The target is a YraN family protein from an unclassified member of the Sorangiineae; the sequence shown may be one domain of it.

Target sequence: MPRTRKTAAADRIERQARKVLASRKAEDAVVEYLQAQGFDIAARNLRLGHLEIDIVGLRDGLAVLVEVRTRGATAYEKPLASVAGKKRMRLLHAADRLWRGHLSKRPDVARMRIDVAGVTFSPDGSPHVEYIPGAITA

Starting minibinder, 68 residues: VNLSKEDIAIQLKNIFREMISLRKQMFKYLKEAPPDDEAPRRKIRKDFMDYYNKLKKRFEKLVEEYKQ

Folding the sequences together gives this model.
Amino acid sequence: MPRTRKTAAADRIERQARKVLASRKAEDAVVEYLQAQGFDIAARNLRLGHLEIDIVGLRDGLAVLVEVRTRGATAYEKPLASVAGKKRMRLLHAADRLWRGHLSKRPDVARMRIDVAGVTFSPDGSPHVEYIPGAITA
Amino acid sequence: VNLSKEDIAIQLKNIFREMISLRKQMFKYLKEAPPDDEAPRRKIRKDFMDYYNKLKKRFEKLVEEYKQ
Repeated sequence: MPRTRKTAAADRIERQARKVLASRKAEDAVVEYLQAQGFDIAARNLRLGHLEIDIVGLRDGLAVLVEVRTRGATAYEKPLASVAGKKRMRLLHAADRLWRGHLSKRPDVARMRIDVAGVTFSPDGSPHVEYIPGAITA
Repeated sequence: VNLSKEDIAIQLKNIFREMISLRKQMFKYLKEAPPDDEAPRRKIRKDFMDYYNKLKKRFEKLVEEYKQ
């Protein structure tokens, strides 16, 4: 039973809803960051079977496959460059499939790189992007 | 670097899927919110619809690019 205008249950639901939107807004921020760096965005949330690549960008013969992570301000998180285990394997597998099936066949693509981006949000909602080029290698 | 029609079509499909997902998630959270407190329901609806409309504008822009 609520004892205030805003209950603990209402707080939890609003927080969950904000987290869902935050991941989408984080991808938006990384897209804007890449565009400012001169990349064209070829795809977002690209599905290759059960595999997914958050962002595919193109610049000067380079294709970047970017994994986007939203970073919490209040919880300990692993270093941004530390992508390991099943997630790393999925990204490498998706990259291989995309290269062999599509990117290597494009005349405007000569090479590929897998990057990781972390996004944190200030209290006013503004994003800060931390970007690690080449964070994942085979 | 120019986006191909194939690249645009992939993005259109993904945006449409995301718009559907956002509406489903919005209604899920509206249903879970306490029924005796309209303030959290109003905020959830506003935040989700603001982002949904941003996606809709991006979808419409890409449709125009696809037609060219």

Everything said here about structure and binding comes from computational prediction, and none of it has been measured.

## Design 1: Y51F

Here the starting design, which serves as the first current lead, carries Y51F and is predicted to underperform that lead in binding the target. Position 51 is in the binder's helix 2. Y51 lies against target residues L21, R24, K25 and D28, and also hydrogen-bonds to D28. F51 lacks the hydroxyl, so that bond is gone, and it keeps contact only with R24 and D28. The lost polar contact and the thinner packing may both contribute. The lead is unchanged.

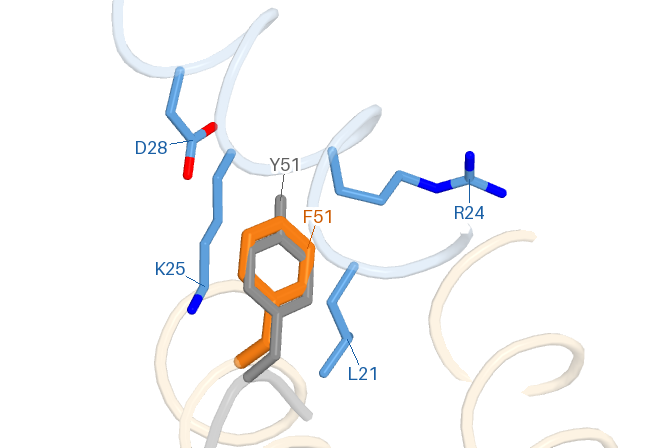
Close-up of Y51F near target residues L21, R24, K25 and D28, with the old side chain in gray, the new one in orange and the target's residues in blue. The close-ups each come from a single predicted structure, whose polar contacts are dashed; the text follows the consensus of the predictions, so the two can differ.

## Design 2: K54F

Applied to the current lead, K54F is predicted to disfavor binding strongly. K54 sits one helical turn after Y51 in the binder's helix 2, where its positive charge forms a salt bridge with the target's D28. Phenylalanine is bulky and uncharged, and with it the model no longer settles on a reliable placement for the binder. A likely reason is that an acidic residue such as D28 has little to gain from a greasy ring in place of a positive charge. The lead stays as it was.

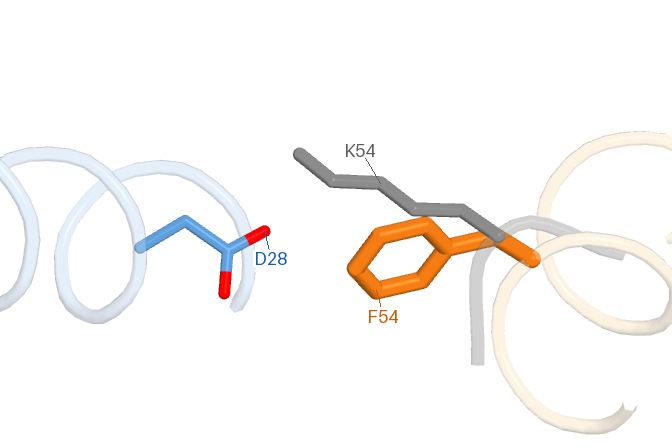
Close-up of K54F near target residue D28, with the variant laid onto the earlier design's pose.

## Design 3: S21R, D36E, P40V

Once S21R, D36E and P40V are in the sequence, affinity is expected to be higher. In helix 1, S21 only grazes the target's R24, while R21 comes near both R24 and R47, which share its positive charge. In the loop between the helices, D36 has no lasting target contact, and E36 lightly meets the target's M1. At the start of helix 2, P40 rests on the target's A10 and E14, and V40 touches them more loosely. These contacts do not explain the gain, and the three mutations were not separated. All three carry forward in the new current lead.

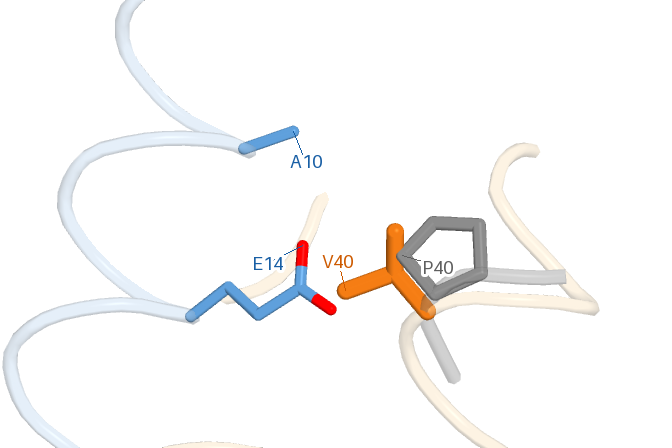
Close-up of P40V near target residues A10 and E14.

## Design 4: E32L, E36D, F48V

Against the target, the variant with E32L, E36D and F48V is predicted to perform far worse than the current lead. In the lead, E32 near the end of helix 1 lies on the target's I13, E36 in the loop skims M1, and F48 in helix 2 covers A17, V20 and L21. None of the replacements has a dependable position in the model. Valine is much smaller than phenylalanine, so poorer cover of that greasy patch is one possible cause, though the mutations came together. The lead is kept.

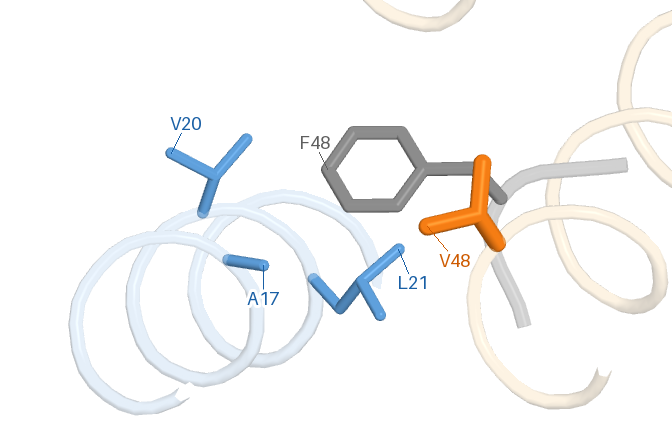
Close-up of F48V near target residues A17, V20 and L21.

## Design 5: E36D, F48K, Y51H

With E36D, F48K and Y51H, the predicted association of this binder with the target seems to deteriorate badly. E36D shortens the acidic side chain in the loop. The other two mutations alter helix 2: F48 covers the target's A17, V20 and L21, while Y51 packs against L21, R24, K25 and D28 and hydrogen-bonds to D28. The model gives no trustworthy arrangement for the new side chains. A charged lysine probably suits the nonpolar surface under position 48 poorly, but the share of each mutation is unknown. The lead does not change.

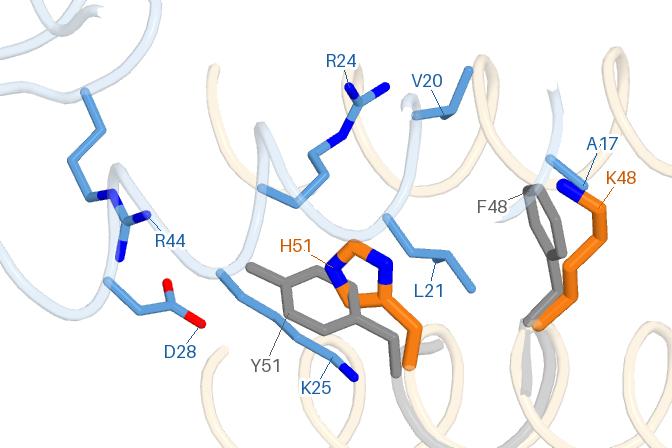
Close-up of F48K and Y51H, laid onto the earlier design's pose, near target residues A17, V20, L21, R24, K25, D28 and R44.

## Design 6: Q11R, N14Q, Y29F, Y51F

This design carries Q11R, N14Q, Y29F and Y51F, and is predicted to outperform the current lead in binding the target. The first three mutations are in helix 1. Q11 hydrogen-bonds to the backbone of the target's I41 and packs on A42, whereas R11 lies against Q35. Q14 takes up a hydrogen bond to the I41 backbone, where N14 had bonded to that of R44. F29 keeps Q16, A17 and V20 but drops I13.

In helix 2, F51 loses the hydroxyl but, unlike in the first design, still covers L21, R24, K25 and D28. The binder also shifts on the target: R21 gains a hydrogen bond to N45, while D7 loses its salt bridge with R106. Fuller packing by F51 may help, but the gain belongs to the set. All four mutations join the new current lead.

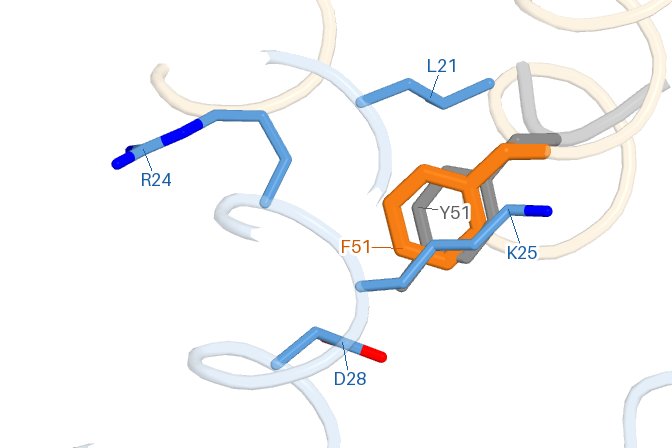
Close-up of Y51F near target residues L21, R24, K25 and D28, with the old binder laid onto the new pose.

## Design 7: E18Q

Applied to the current lead, E18Q is predicted to favor binding. In helix 1, E18 forms salt bridges with the target's R24 and R44. Q18 is neutral, so both are lost, and it packs on R44 instead. Elsewhere, the binder's R21 gains a salt bridge with the target's E27, and V40 now rests on K6. Removing a negative charge close to R21 may free that arginine to pair with the target, although the contacts alone do not prove it. E18Q is carried forward, and this design is the new current lead.

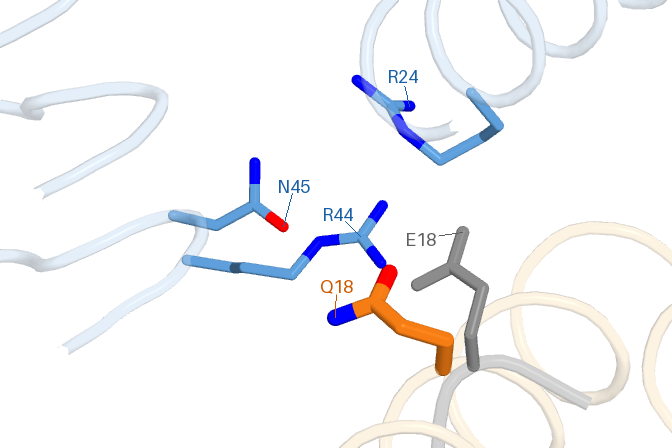
Close-up of E18Q near target residues R24, R44 and N45.

## Design 8: L55A

Once L55A is in the sequence, affinity is expected to be much lower. L55, in helix 2, only brushes the target's D28, and A55 has no lasting contact at all. Around it, R11 swaps its packing on Q35 for a salt bridge with D40 and a hydrogen bond to the I41 backbone, while Q14 loses its own bond to that backbone and Q18 leaves R44. So large a drop is not explained by L55's own slight contact. Its greasy bulk may matter more inside the binder than against the target. The lead stands.

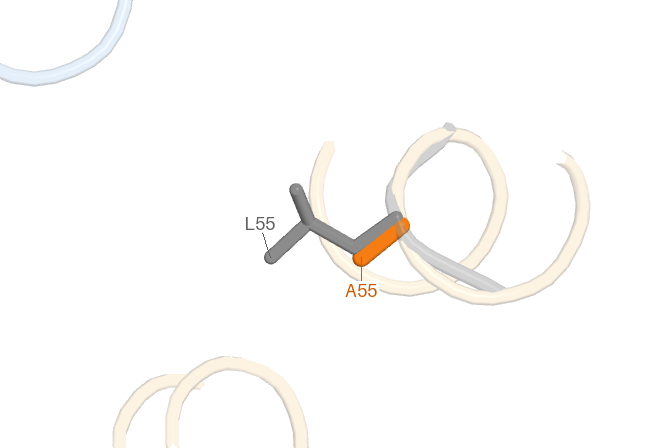
Close-up of L55A, with the old binder laid onto the new pose and no target residue close enough to be drawn.

## Design 9: D47N

Against the target, the D47N variant is predicted to perform far worse than the current lead. D47 is in helix 2, where it makes only light contact with the target's L21. Asparagine has nearly the same size but no charge, and the model cannot place the changed binder with any certainty. The contacts in the lead offer no explanation for such a large effect; all that can be said is that the negative charge appears to matter. D47 therefore remains in the lead.

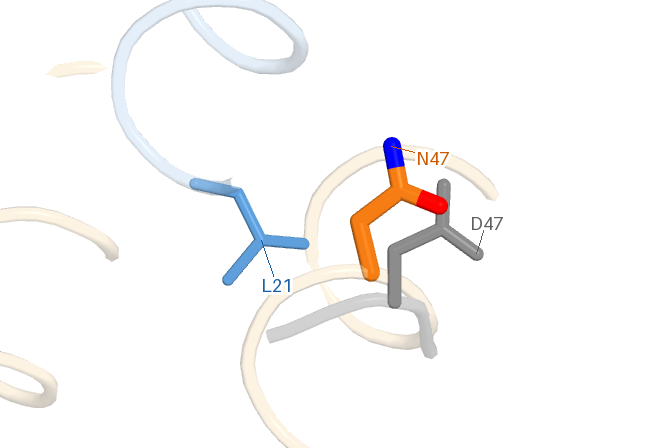
Close-up of D47N near target residue L21, with the variant laid onto the earlier design's pose.

## Design 10: E36D

With E36D alone, the predicted association of this binder with the target seems to deteriorate greatly. Position 36 is in the loop joining the helices, and neither E36 nor D36 holds a steady contact with the target. The charge is the same, and only the side chain's length differs. Even so, the binder moves on the target, and V40 loses its packing on K6. The contacts do not show why one shorter loop side chain should cost so much. The lead keeps E36.

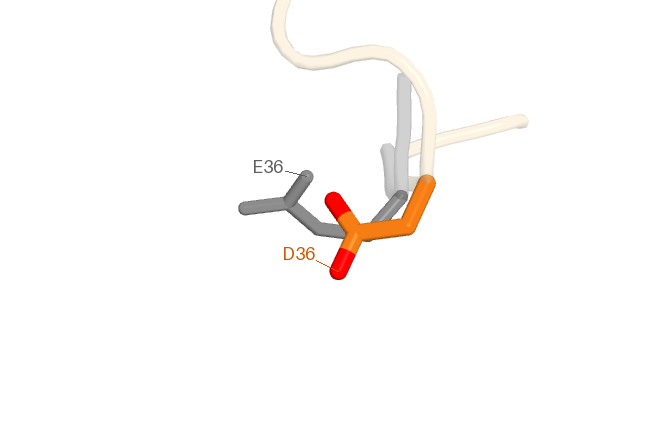
Close-up of E36D, with the old binder laid onto the new pose and no target residue close enough to be drawn.

## Design 11: F27N, E32Q, K43R, K57A

This binder carries F27N, E32Q, K43R and K57A, and is predicted to match the current lead in binding the target. F27 in helix 1 and K57 in helix 2 have no steady target contact, before or after mutation. Q32, also in helix 1, packs on the target's I13, which E32 only grazes. In helix 2, R43 forms a salt bridge with E14, where K43 has just a light touch, and V40 now packs on E14 too. These added contacts bring no predicted net gain, perhaps because they lie at the edge or are offset elsewhere. The lead is retained.

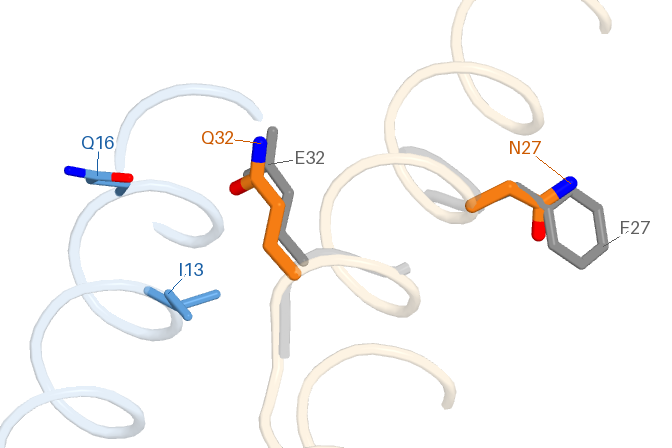
Close-up of F27N and E32Q near target residues I13 and Q16.

## Design 12: F48R, L55A, R58Y

Applied to the current lead, F48R, L55A and R58Y together are predicted to disfavor binding strongly. All three are in helix 2. F48 packs on the target's A17 and L21, L55 barely reaches D28, and R58 forms salt bridges with D28 and E32. The mutated side chains have no credible location in the model. L55A was already predicted to be very costly by itself, so it may account for much of the loss; tyrosine also cannot replace the positive charge of R58. The lead is untouched.

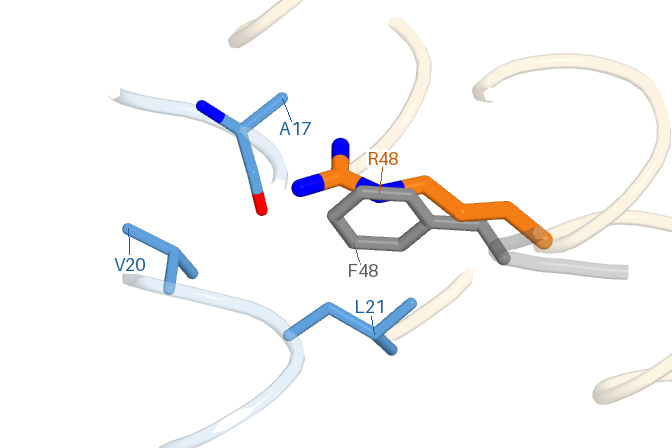
Close-up of F48R near target residues A17, V20 and L21, with the variant laid onto the earlier design's pose.

## Design 13: Q25L, F29L, D37S, F51P

Once Q25L, F29L, D37S and F51P are in the sequence, affinity is expected to be far lower. In helix 1, Q25 lightly touches the target's V20 and R24, and F29 packs on Q16, A17 and V20. D37 in the loop lies on A10. F51 in helix 2 covers L21, R24, K25 and D28. The model finds no convincing pose with the replacements. Proline is poorly suited to the middle of a helix, so F51P is a plausible culprit, but nothing isolates it. The lead remains.

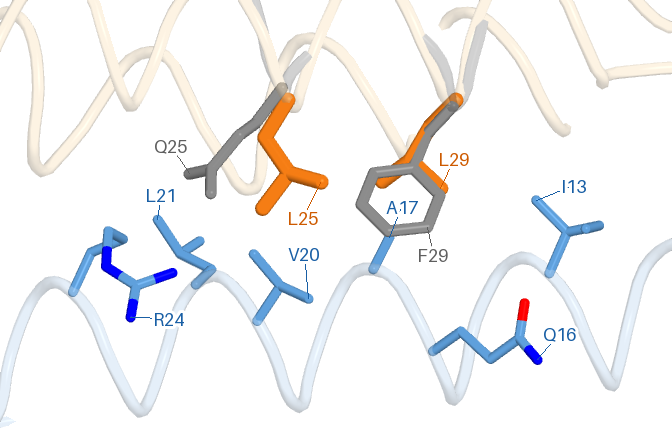
Close-up of Q25L and F29L near target residues I13, Q16, A17, V20, L21 and R24, with the variant laid onto the earlier design's pose.

## Design 14: R11K, Q18L, R21L, D37S

Against the target, the variant with R11K, Q18L, R21L and D37S is predicted to perform far worse than the current lead. R11 packs on the target's Q35, Q18 on R44, and the loop's D37 on A10. R21 is the busiest of the four: it forms salt bridges with E27 and E52, hydrogen-bonds to N45 and packs on R24. Leucine can make none of those polar contacts, which may explain part of the loss. The model does not fix a pose, and the four effects cannot be divided. The lead holds.

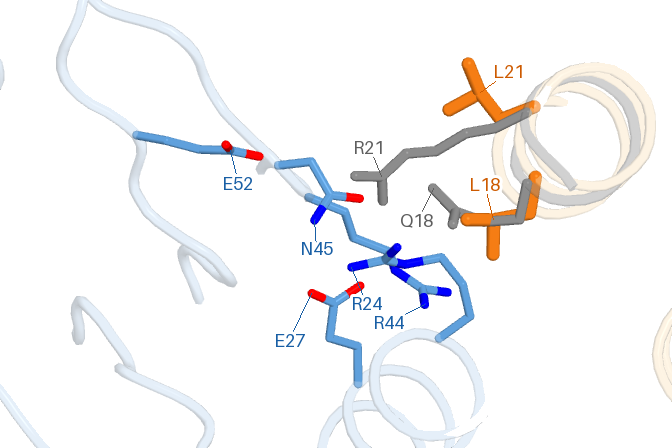
Close-up of Q18L and R21L near target residues R24, E27, R44, N45 and E52, with the variant laid onto the earlier design's pose.

## Design 15: I44W

With I44W, the predicted association of this binder with the target seems to deteriorate sharply. I44 is in helix 2, where it packs on the target's A17. Tryptophan is also largely nonpolar, but much larger, and the model is left without a firm position for the binder. The likely problem is size: the space beside A17 may suit isoleucine and have no room for a double ring. The lead keeps I44.

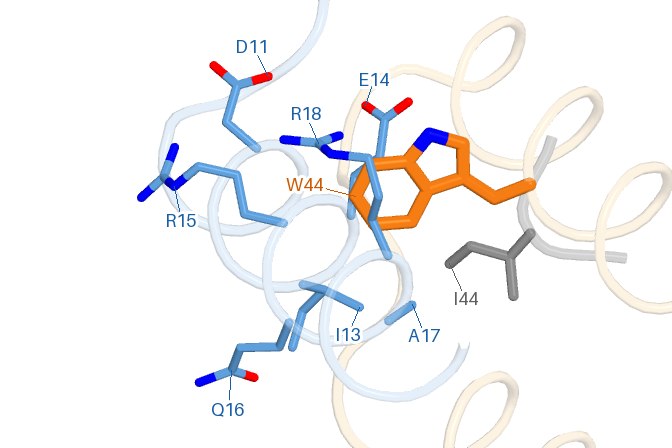
Close-up of I44W near target residues D11, I13, E14, R15, Q16, A17 and R18, with the variant laid onto the earlier design's pose.

## Design 16: R21H, Q25F, R58Q

This design carries R21H, Q25F and R58Q, and is predicted to underperform the current lead by a wide margin. R21 in helix 1 pairs with the target's E27 and E52, and R58 in helix 2 pairs with D28 and E32. Q25, in helix 1, has only light contact with V20 and R24. Histidine is shorter than arginine and usually neutral, and glutamine has no charge, so weaker pairing with the target's acids is a reasonable inference. No pose is predicted with confidence, and Q25F may also play a part. The lead is the same as before.

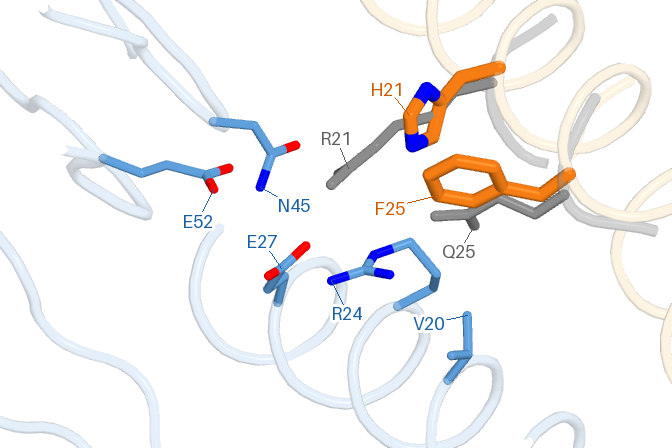
Close-up of R21H and Q25F near target residues V20, R24, E27, N45 and E52, with the variant laid onto the earlier design's pose.

## Design 17: P34W, V40I, F48R

Applied to the current lead, P34W, V40I and F48R are predicted to disfavor binding strongly. P34, in the loop, packs on the target's A10. V40 and F48 are in helix 2, the first resting on K6 and the second on A17 and L21. The model loses its grip on where the mutated binder sits. V40I is a small change, whereas F48R puts a charge over a nonpolar patch and P34W adds much bulk, so either of those seems the likelier source of harm. The lead continues unchanged.

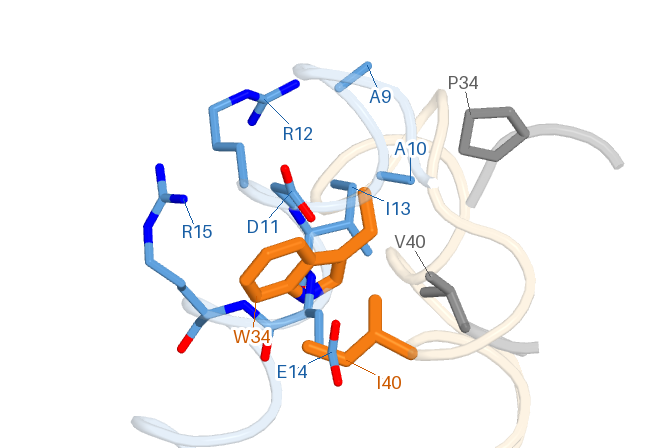
Close-up of P34W and V40I near target residues A9, A10, D11, R12, I13, E14 and R15, with the variant laid onto the earlier design's pose.

## Design 18: Q18E, F29Y, V40T, F51I

Once Q18E, F29Y, V40T and F51I are in the sequence, affinity is expected to be far lower. Several contacts look richer: in helix 1, E18 forms a salt bridge with the target's R24, and Y29 adds I13 to Q16, A17 and V20. In helix 2, T40 hydrogen-bonds to E14. But I51 reaches only L21 and K25, whereas F51 also covers R24 and D28, and Q14 loses its bond to the I41 backbone. The smaller, non-aromatic side chain at 51 may contribute, though the mutations are not separated. The lead is not replaced.

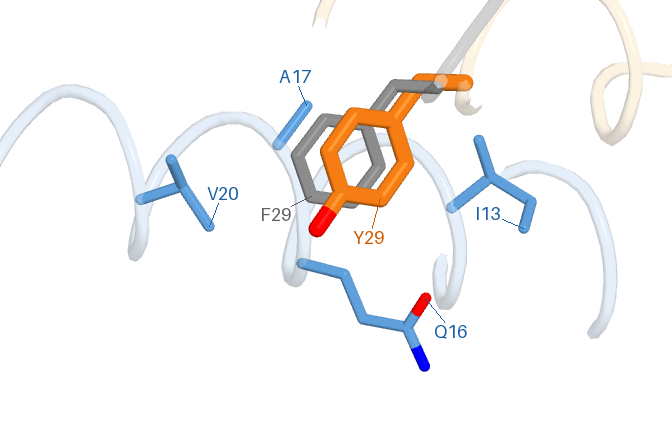
Close-up of F29Y near target residues I13, Q16, A17 and V20.

## The best design

The overall best is design 7, which is predicted to bind far better than the starting design. It carries Q11R, N14Q, E18Q, S21R, Y29F, D36E, P40V and Y51F.

Final sequence: VNLSKEDIAIRLKQIFRQMIRLRKQMFKFLKEAPPEDEAVRRKIRKDFMDFYNKLKKRFEKLVEEYKQ

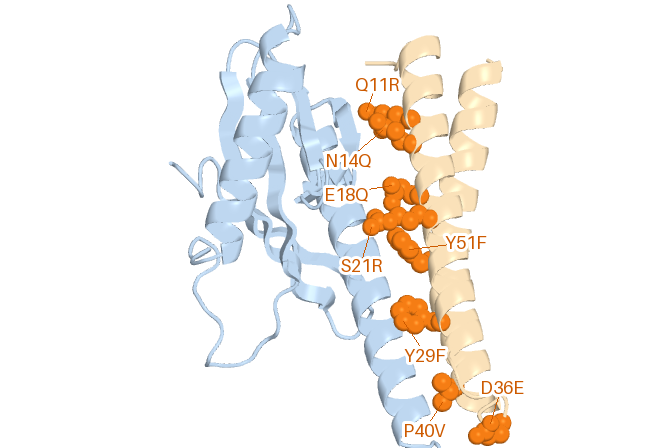
The whole final complex, with the target in pale blue, the binder in pale orange and the side chains that differ from the start as orange spheres.

## What this target wants from a binder

The predictions favor two binder helices that combine greasy contacts with well-placed positive charge. F29, F48 and F51 cover a patch around the target's A17, V20 and L21, with F51 extending to R24, K25 and D28. Every replacement of F48 came in a losing set, so keeping a large aromatic there is sensible but not proven. At 51, phenylalanine works in the best design, although Y51F alone was predicted to be worse in the starting design. I44 fits beside A17, and tryptophan there is best avoided.

Arginine at 21 and 58 faces target acids: E27 and E52 for the first, D28 and E32 for the second. The sets that removed these charges all lost, but always alongside other mutations. K54F, tested alone, also argues for keeping a positive charge near D28. At 18, neutral glutamine is favored over glutamate, so an extra salt bridge is not always a gain. Q14 supplies a hydrogen bond to the I41 backbone, and R11 packs on Q35.

Contacts do not tell the whole story. L55A, D47N and E36D are each predicted to be very harmful although those positions hardly touch the target, so L55, D47 and E36 are best left alone. Positions 27, 32, 43 and 57 look more forgiving, since their four mutations together left predicted binding about the same.